Target, the bacterial flagellar protein FlbD: MIKLTKTDGRELLLNPDLIEIVEEAPDTHITLNNGHRYLVLESAMEIREKIIFFRAEIQQKISGVIPFSEPG

Starting design, a 94-residue minibinder: SNPEEKEVLRMFEELIRMLYEIIEKAKKPEPDWEEIIELIKQIIELLERLIIKAKKAGMSESFIDYLEDLHEFMIKVLPNAQKRKEAAEAAAQQ

Computed backbone of the complex, before any changes:
Amino acid sequence: MIKLTKTDGRELLLNPDLIEIVEEAPDTHITLNNGHRYLVLESAMEIREKIIFFRAEIQQKISGVIPFSEPG
Amino acid sequence: SNPEEKEVLRMFEELIRMLYEIIEKAKKPEPDWEEIIELIKQIIELLERLIIKAKKAGMSESFIDYLEDLHEFMIKVLPNAQKRKEAAEAAAQQ
């Protein structure tokens, strides 16, 4: 889950797997694959960073259970 | 909502589910490494198709970059899983 801030100041916890589109025009607009739309205060870049950190967590979990060997 | 984009995102959701499945299977006391290796191979093939579809659908560069990074990561994971299978087989020789 990533945490975003709606334009009214309320928090939005979002599964980034559901994100279909992120646009800035000029406000940041998120469209989910179920058709739901949200306006958030975070920039597209901030959301990109949060998604990258979330996705890196998956790779870390895999490396934890199937340790990466350094073969050289 | 573009139908091509929806298909890409549906495939991506399946990909994430399969990645978590590997994590859960590998946590077991006696992992079925053959099953895990097969899942890794399926993920690699799914990623190859997903990257092509994502480019055709006009998905963002950052999304495509993530898929390509994940594809490279999973290719590196495959020999690690094979080493785990070999280590388990060697231990059974005891």
């Amino acid at each position: 889950m990533i945490k975003l801030t709606k334009t009214d100041g309320r928090e939005l916890l979002l599964n980034p797997d559901l994100i279909e589109i992120v646009e800035e025009a000029p406000d940041t607009h998120i469209t989910l694959n179920n058709g739901h739309r949200y306006l958030v205060l975070e920039s597209a870049m901030e959301i990109r960073e949060k998604i990258i950190f979330f996705r890196a967590e998956i790779q870390q979990k895999i490396s934890g259970v199937i340790p990466f060997s350094e073969p050289g | 909502s573009n139908p091509e984009e929806k298909e890409v995102l549906r495939m991506f959701e399946e990909l994430i589910r399969m990645l978590y499945e590997i994590i859960e299977k590998a946590k077991k006391p006696e992992p079925d490494w053959e099953e895990i290796i097969e899942l890794i191979k399926q993920i690699i093939e799914l990623l190859e198709r997903l990257i092509i579809k994502a480019k055709k659908a006009g998905m963002s560069e950052s999304f495509i970059d993530y898929l390509e990074d994940l594809h490279e990561f999973m290719i590196k994971v495959l020999p690690n899983a094979q080493k785990r299978k070999e280590a388990a087989e060697a231990a059974a020789q005891q």

The site on FlbD includes the polar N15, D17, E20 and N33 near L18, a largely hydrophobic helical face from F54 to V65, and the loop from I66 to P71. Every structure and outcome here is a computer prediction, untested by experiment.

Each step makes one or two swaps in the binder and is compared with the working design, the best so far. At first this is the starting design, whose position on FlbD is too uncertain to assign contacts.

## Step 1: E13 and I22

Would E13->V/I22->E, both in the binder's first helix, make it better? Probably not; predicted binding is worse. Its position stays uncertain, so no contact explains the drop.

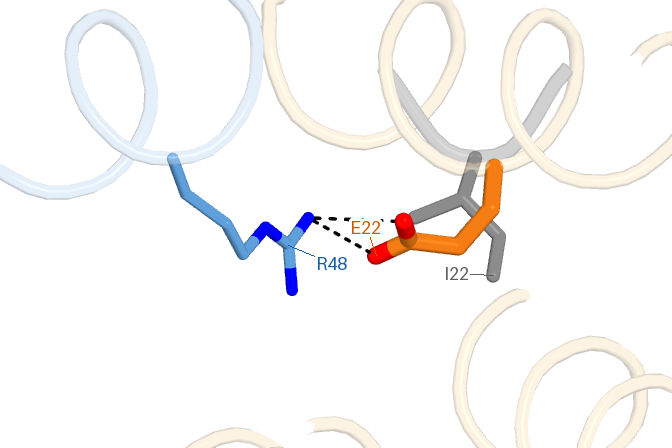
I22->E near target R48, with the old binder overlaid on the new pose, the old side chain gray, the new one orange and target residues blue. Each close-up shows one of several predicted models, with close polar atoms joined by dashes; some don't hold up in repeat predictions, and the text doesn't count them.

## Step 2: K76

What's the likely effect of K76->E, a charge reversal in helix 3? No real change is predicted, and the binder still has no reliable placement.

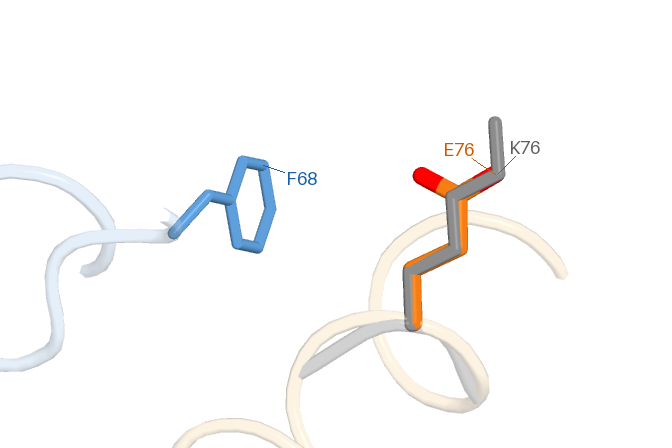
K76->E near target F68, with the old binder overlaid on the new pose.

## Step 3: I23 and A26

What does I23->E/A26->F, in helix 1, do to the strength of the complex? It weakens it in the model. With the placement unresolved, neither the charge nor the ring can be singled out.

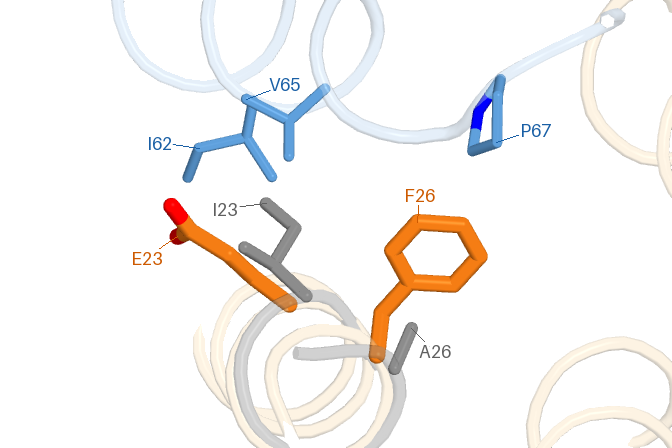
I23->E/A26->F near target I62, V65 and P67, with the old binder overlaid on the new pose.

## Step 4: A26

Would A26->Y on its own make the binder better? Probably not; the prediction worsens. A ring may be too bulky here, though there is no dependable structure to show it.

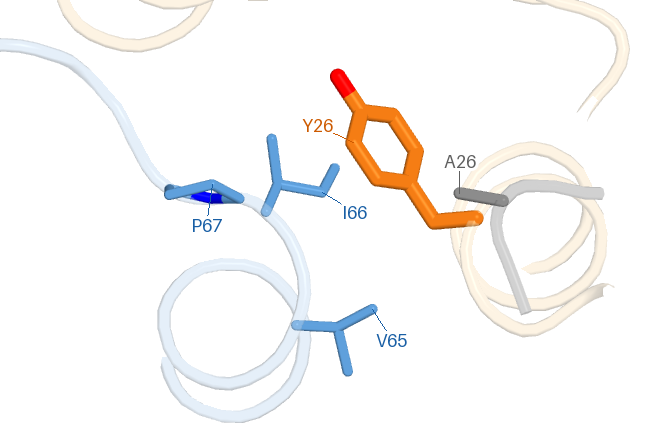
A26->Y near target V65, I66 and P67, with the old binder overlaid on the new pose.

## Step 5: N2 and V77

What's the likely effect of N2->R/V77->W, in the opening loop and helix 3? A predicted loss in binding. Both side chains grow, but the uncertain pose offers no explanation.

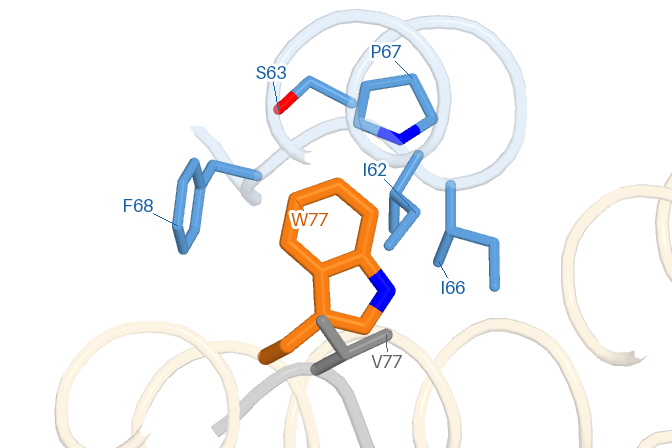
V77->W near target I62, I66 and F68.

## Step 6: M74 and K76

What does M74->Q/K76->F, in helix 3, do to the complex? It is predicted to weaken it. The binder remains unplaced, leaving the cause open.

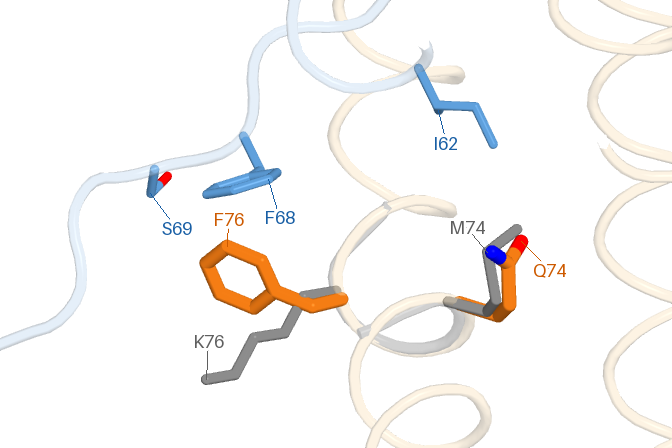
M74->Q/K76->F near target I62, F68 and S69, with the old binder overlaid on the new pose.

## Step 7: I23

Would I23->V, which trims a carbon from this helix 1 side chain, make the binder better? Probably not; the prediction looks unchanged, and the starting design stays in place.

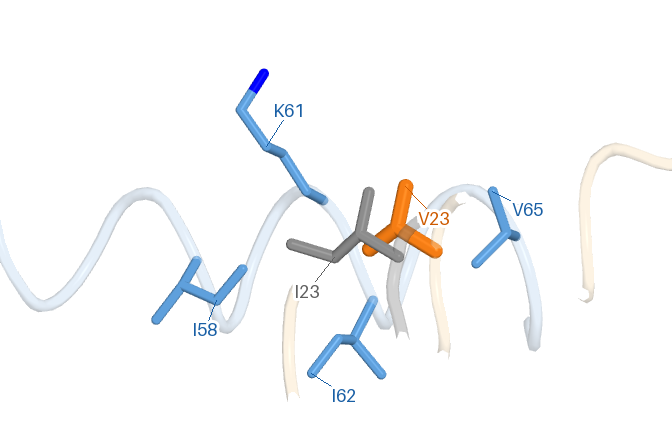
I23->V near target I58, K61, I62 and V65.

## Step 8: F12

What's the likely effect of F12->N, from ring to small amide in helix 1? A predicted gain in binding, and this becomes the working design. The binder now has a well-defined position, with N12 hydrogen-bonded to target D17. The amide can donate a hydrogen bond to that carboxylate, as phenylalanine cannot, which may be what anchors it.

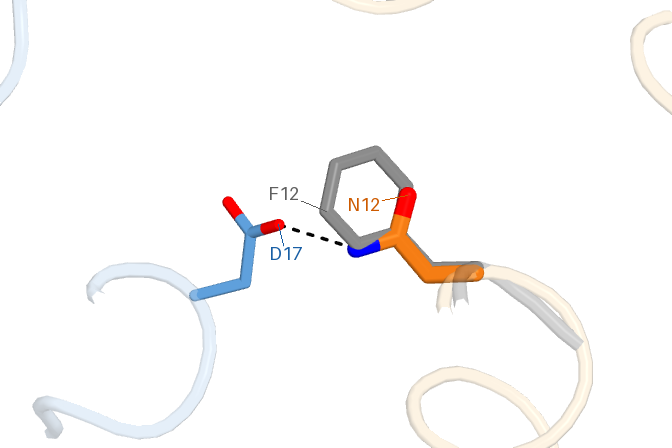
F12->N near target D17, with the old binder overlaid on the new pose.

## Step 9: N12 and E13

What does N12->T/E13->L do to the complex, given that N12 bonds to target D17 and E13 grazes target N15 and L18? It weakens it in the model, and the position becomes uncertain again. The shorter threonine may not reach D17, though the leucine could also be responsible.

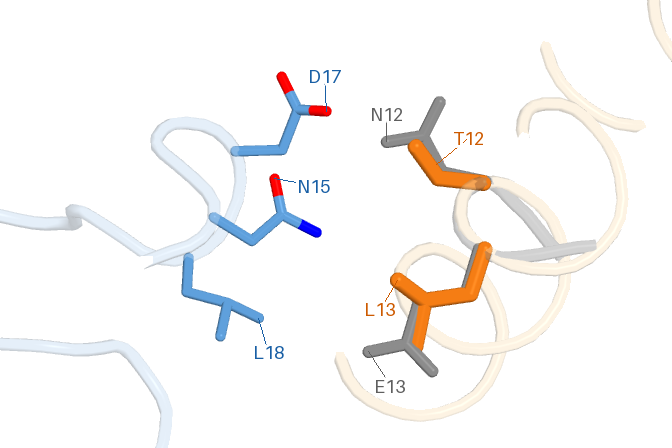
N12->T/E13->L near target N15, D17 and L18, with the variant overlaid on the earlier pose.

## Step 10: S62

Would S62->D make the binder better, where the helix 3 serine only brushes target R55? Probably not; predicted binding looks unchanged, and the swap is dropped. D62 forms a salt bridge with target R48, while binder L9 loses touch with target N33, so the changes may cancel.

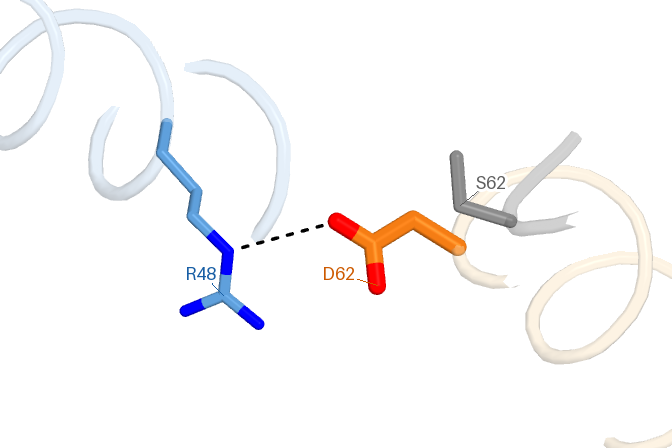
S62->D near target R48.

## Step 11: I16 and N80

What's the likely effect of I16->Y/N80->Y, where I16 in helix 1 skims target D17 and N80 in helix 3 rests on target F68? A gain in binding is predicted, and both swaps are kept.

Y16 hydrogen-bonds to D17 and packs against target F54, which suits a side chain with both a hydroxyl and a ring. Y80 covers target F68 and S69, and binder K83 now forms a salt bridge with target E70 and leans on P71. Either tyrosine, or both, could account for the gain.

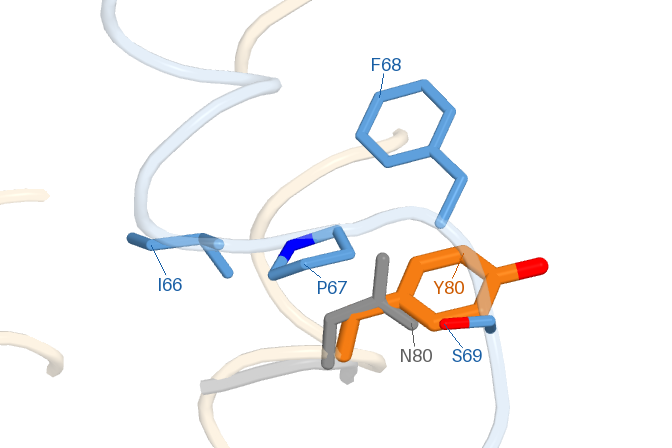
N80->Y near target I66, P67, F68 and S69.

## Step 12: D69 and E86

What does D69->Q/E86->A in helix 3 do to the complex, when D69 hydrogen-bonds to target Q59 and E86 has no lasting partner? Nothing notable is predicted, so neither is kept. Neither new residue holds a contact, suggesting that the bond to Q59 is dispensable.

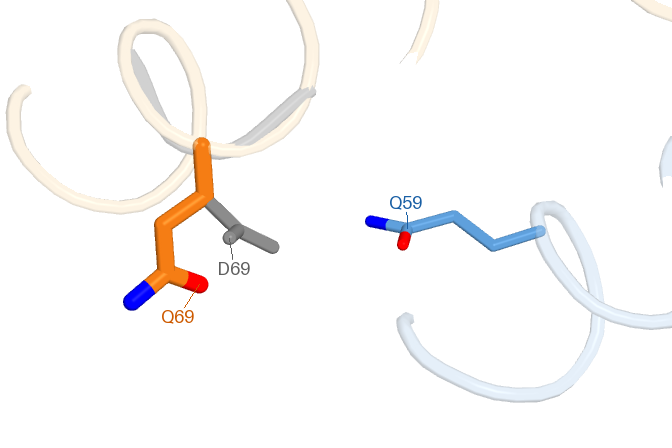
D69->Q near target Q59.

## Step 13: L9 and K53

Would L9->M/K53->A make the binder better, with L9 in helix 1 lying against target L18 and K53 in helix 2 making no regular contact? Probably not; the prediction holds level, and the working design stands. M9 fills the same hydrophobic role and A53 stays uninvolved, although binder L19 slips off target I58 and I62.

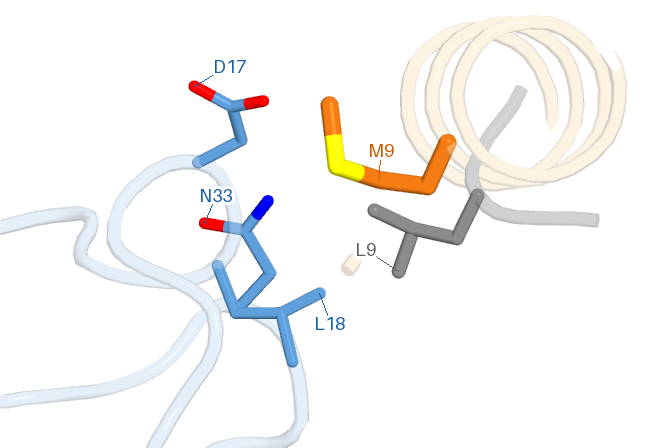
L9->M near target D17, L18 and N33.

## Step 14: A26 and F73

What's the likely effect of A26->L/F73->T, where A26 meets target V65 and F73 in helix 3 nestles among target Q59, I62 and F68? A large predicted loss in binding, with no reliable pose left. Threonine may leave a hydrophobic gap, leucine may crowd V65, or both.

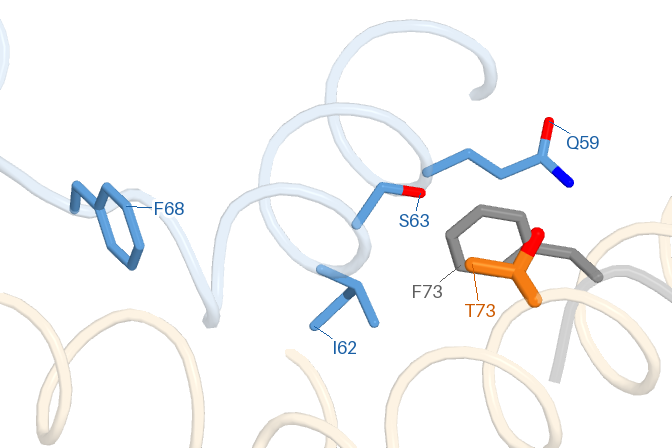
F73->T near target Q59, I62, S63 and F68.

## Step 15: L9 and V77

What does L9->R/V77->L do to the complex, with L9 on target L18 and V77 against target I62, I66 and F68? Nothing notable in the model, and both are set aside. R9 keeps L18 and reaches target N33, while L77 keeps the valine's partners. Arginine's carbon stem and another aliphatic side chain seem to be adequate stand-ins.

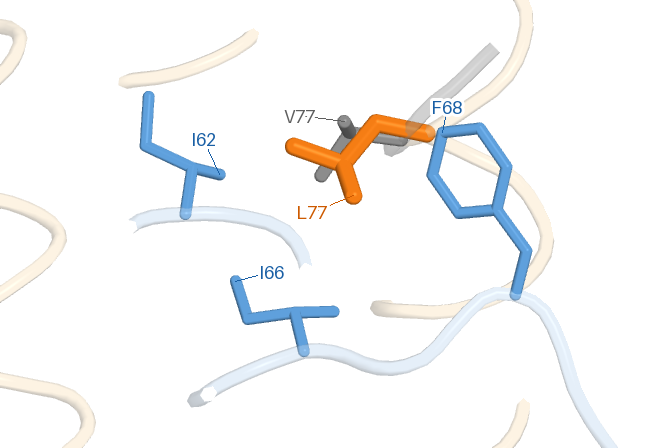
V77->L near target I62, I66 and F68.

## Step 16: E5 and F73

Would E5->K/F73->L make the binder better, where E5 in helix 1 just reaches target N33 and F73 sits among target Q59, I62 and F68? Probably, yes; predicted binding improves, and both carry forward.

K5 forms a salt bridge with target E20, and L73 keeps the ring's partners. Binder N12 adds a hydrogen bond to target N15, and binder M74 meets target I62, while binder L19, D69 and V77 lose contact with target I58, Q59 and I62, respectively. The complementary charge plausibly helps, but its effect cannot be separated from the leucine's.

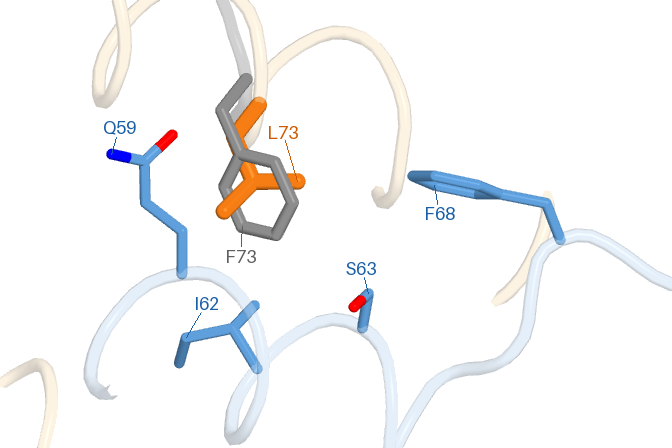
F73->L near target Q59, I62, S63 and F68.

## Step 17: L9 and S60

What's the likely effect of L9->M/S60->V, with L9 now touching target L18 and N33, and the loop residue S60 lacking a steady partner? A predicted gain in binding, giving a new working design.

M9 lies against target D17 and L18, V60 grazes target E20, and binder S62 loses a hydrogen bond to target R55. These contacts do little to explain the gain. L9->M brought no benefit alongside K53->A, so the valine or the changed background may matter.

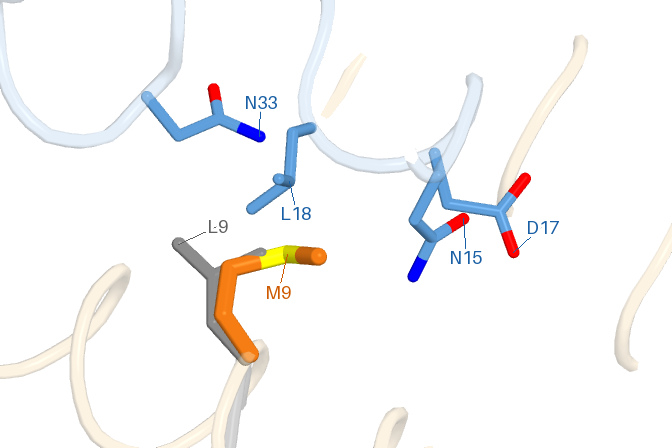
L9->M near target N15, D17, L18 and N33.

## Step 18: N12 and K83

What does N12->Y/K83->W do to the complex, when N12 hydrogen-bonds to target N15 and D17, and K83 pairs with target E70 and touches P71? It weakens it greatly in the prediction.

Y12 keeps D17 but loses N15, and W83 keeps the packing but cannot form the salt bridge. Binder K5 also parts from target E20, and binder Y16 from D17. Binder L19 and I23 gain hydrophobic contacts, which apparently cannot make up for the disrupted polar network.

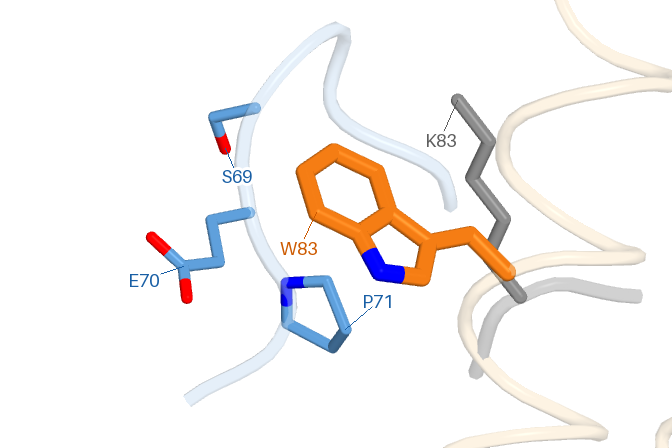
K83->W near target S69, E70 and P71.

## Step 19: V77

Would V77->F make the binder better, where the valine touches target I66 and F68? Probably not; modelled binding is worse. F77 also reaches target I62 and S63, and binder R84 meets target P67, but binder Y20 comes off target I58 and binder L73 off I62. The ring may be pushing its neighbors away.

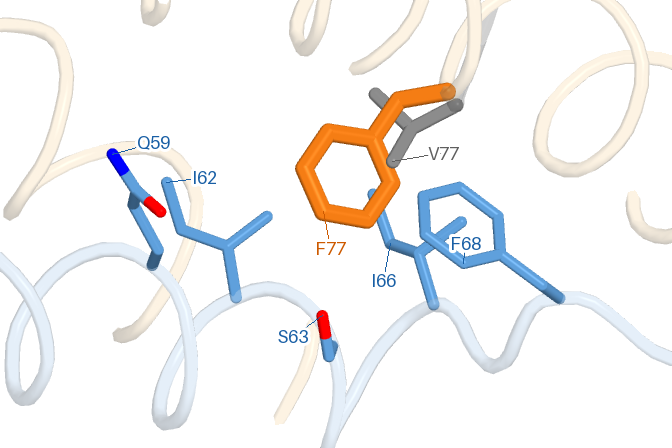
V77->F near target Q59, I62, S63, I66 and F68.

## The best design

The overall best comes from step 17 and carries E5->K/L9->M/F12->N/I16->Y/S60->V/F73->L/N80->Y. Its predicted binding is far better than the starting design's, and its interface is modelled with confidence.

Final sequence: SNPEKKEVMRMNEELYRMLYEIIEKAKKPEPDWEEIIELIKQIIELLERLIIKAKKAGMVESFIDYLEDLHELMIKVLPYAQKRKEAAEAAAQQ

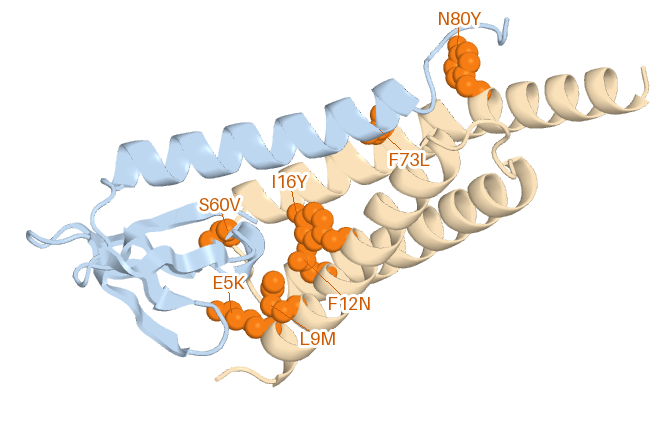
The final complex, with the target pale blue, the binder pale orange and side chains that differ from the start as orange spheres.

## What FlbD wants from a binder

Around target N15 and D17, the predictions favor hydrogen-bond donors. Asparagine at binder position 12 has the clearest support, as the only swap to help on its own. Tyrosine at 16 links target D17 to F54 and I58. Lysines at 5 and 83 complement target E20 and E70 at opposite ends of the interface.

Between them, the predictions favor closely fitted hydrophobic side chains. Binder L19, Y20, I22, I23, A26, L73 and M74 cover the target helix from I58 to V65. Binder W33, V77 and Y80 meet the loop at target I66 and F68, and binder R84 hydrogen-bonds to its backbone. Leucine or phenylalanine suits position 73, and valine or leucine suits 77, while position 9 tolerates several long side chains.

The predictions argue against bulk at 26, aromatic rings at 77 and replacing N12. Threonine at 73 and the loss of K83 also look risky, though each appears only alongside another swap.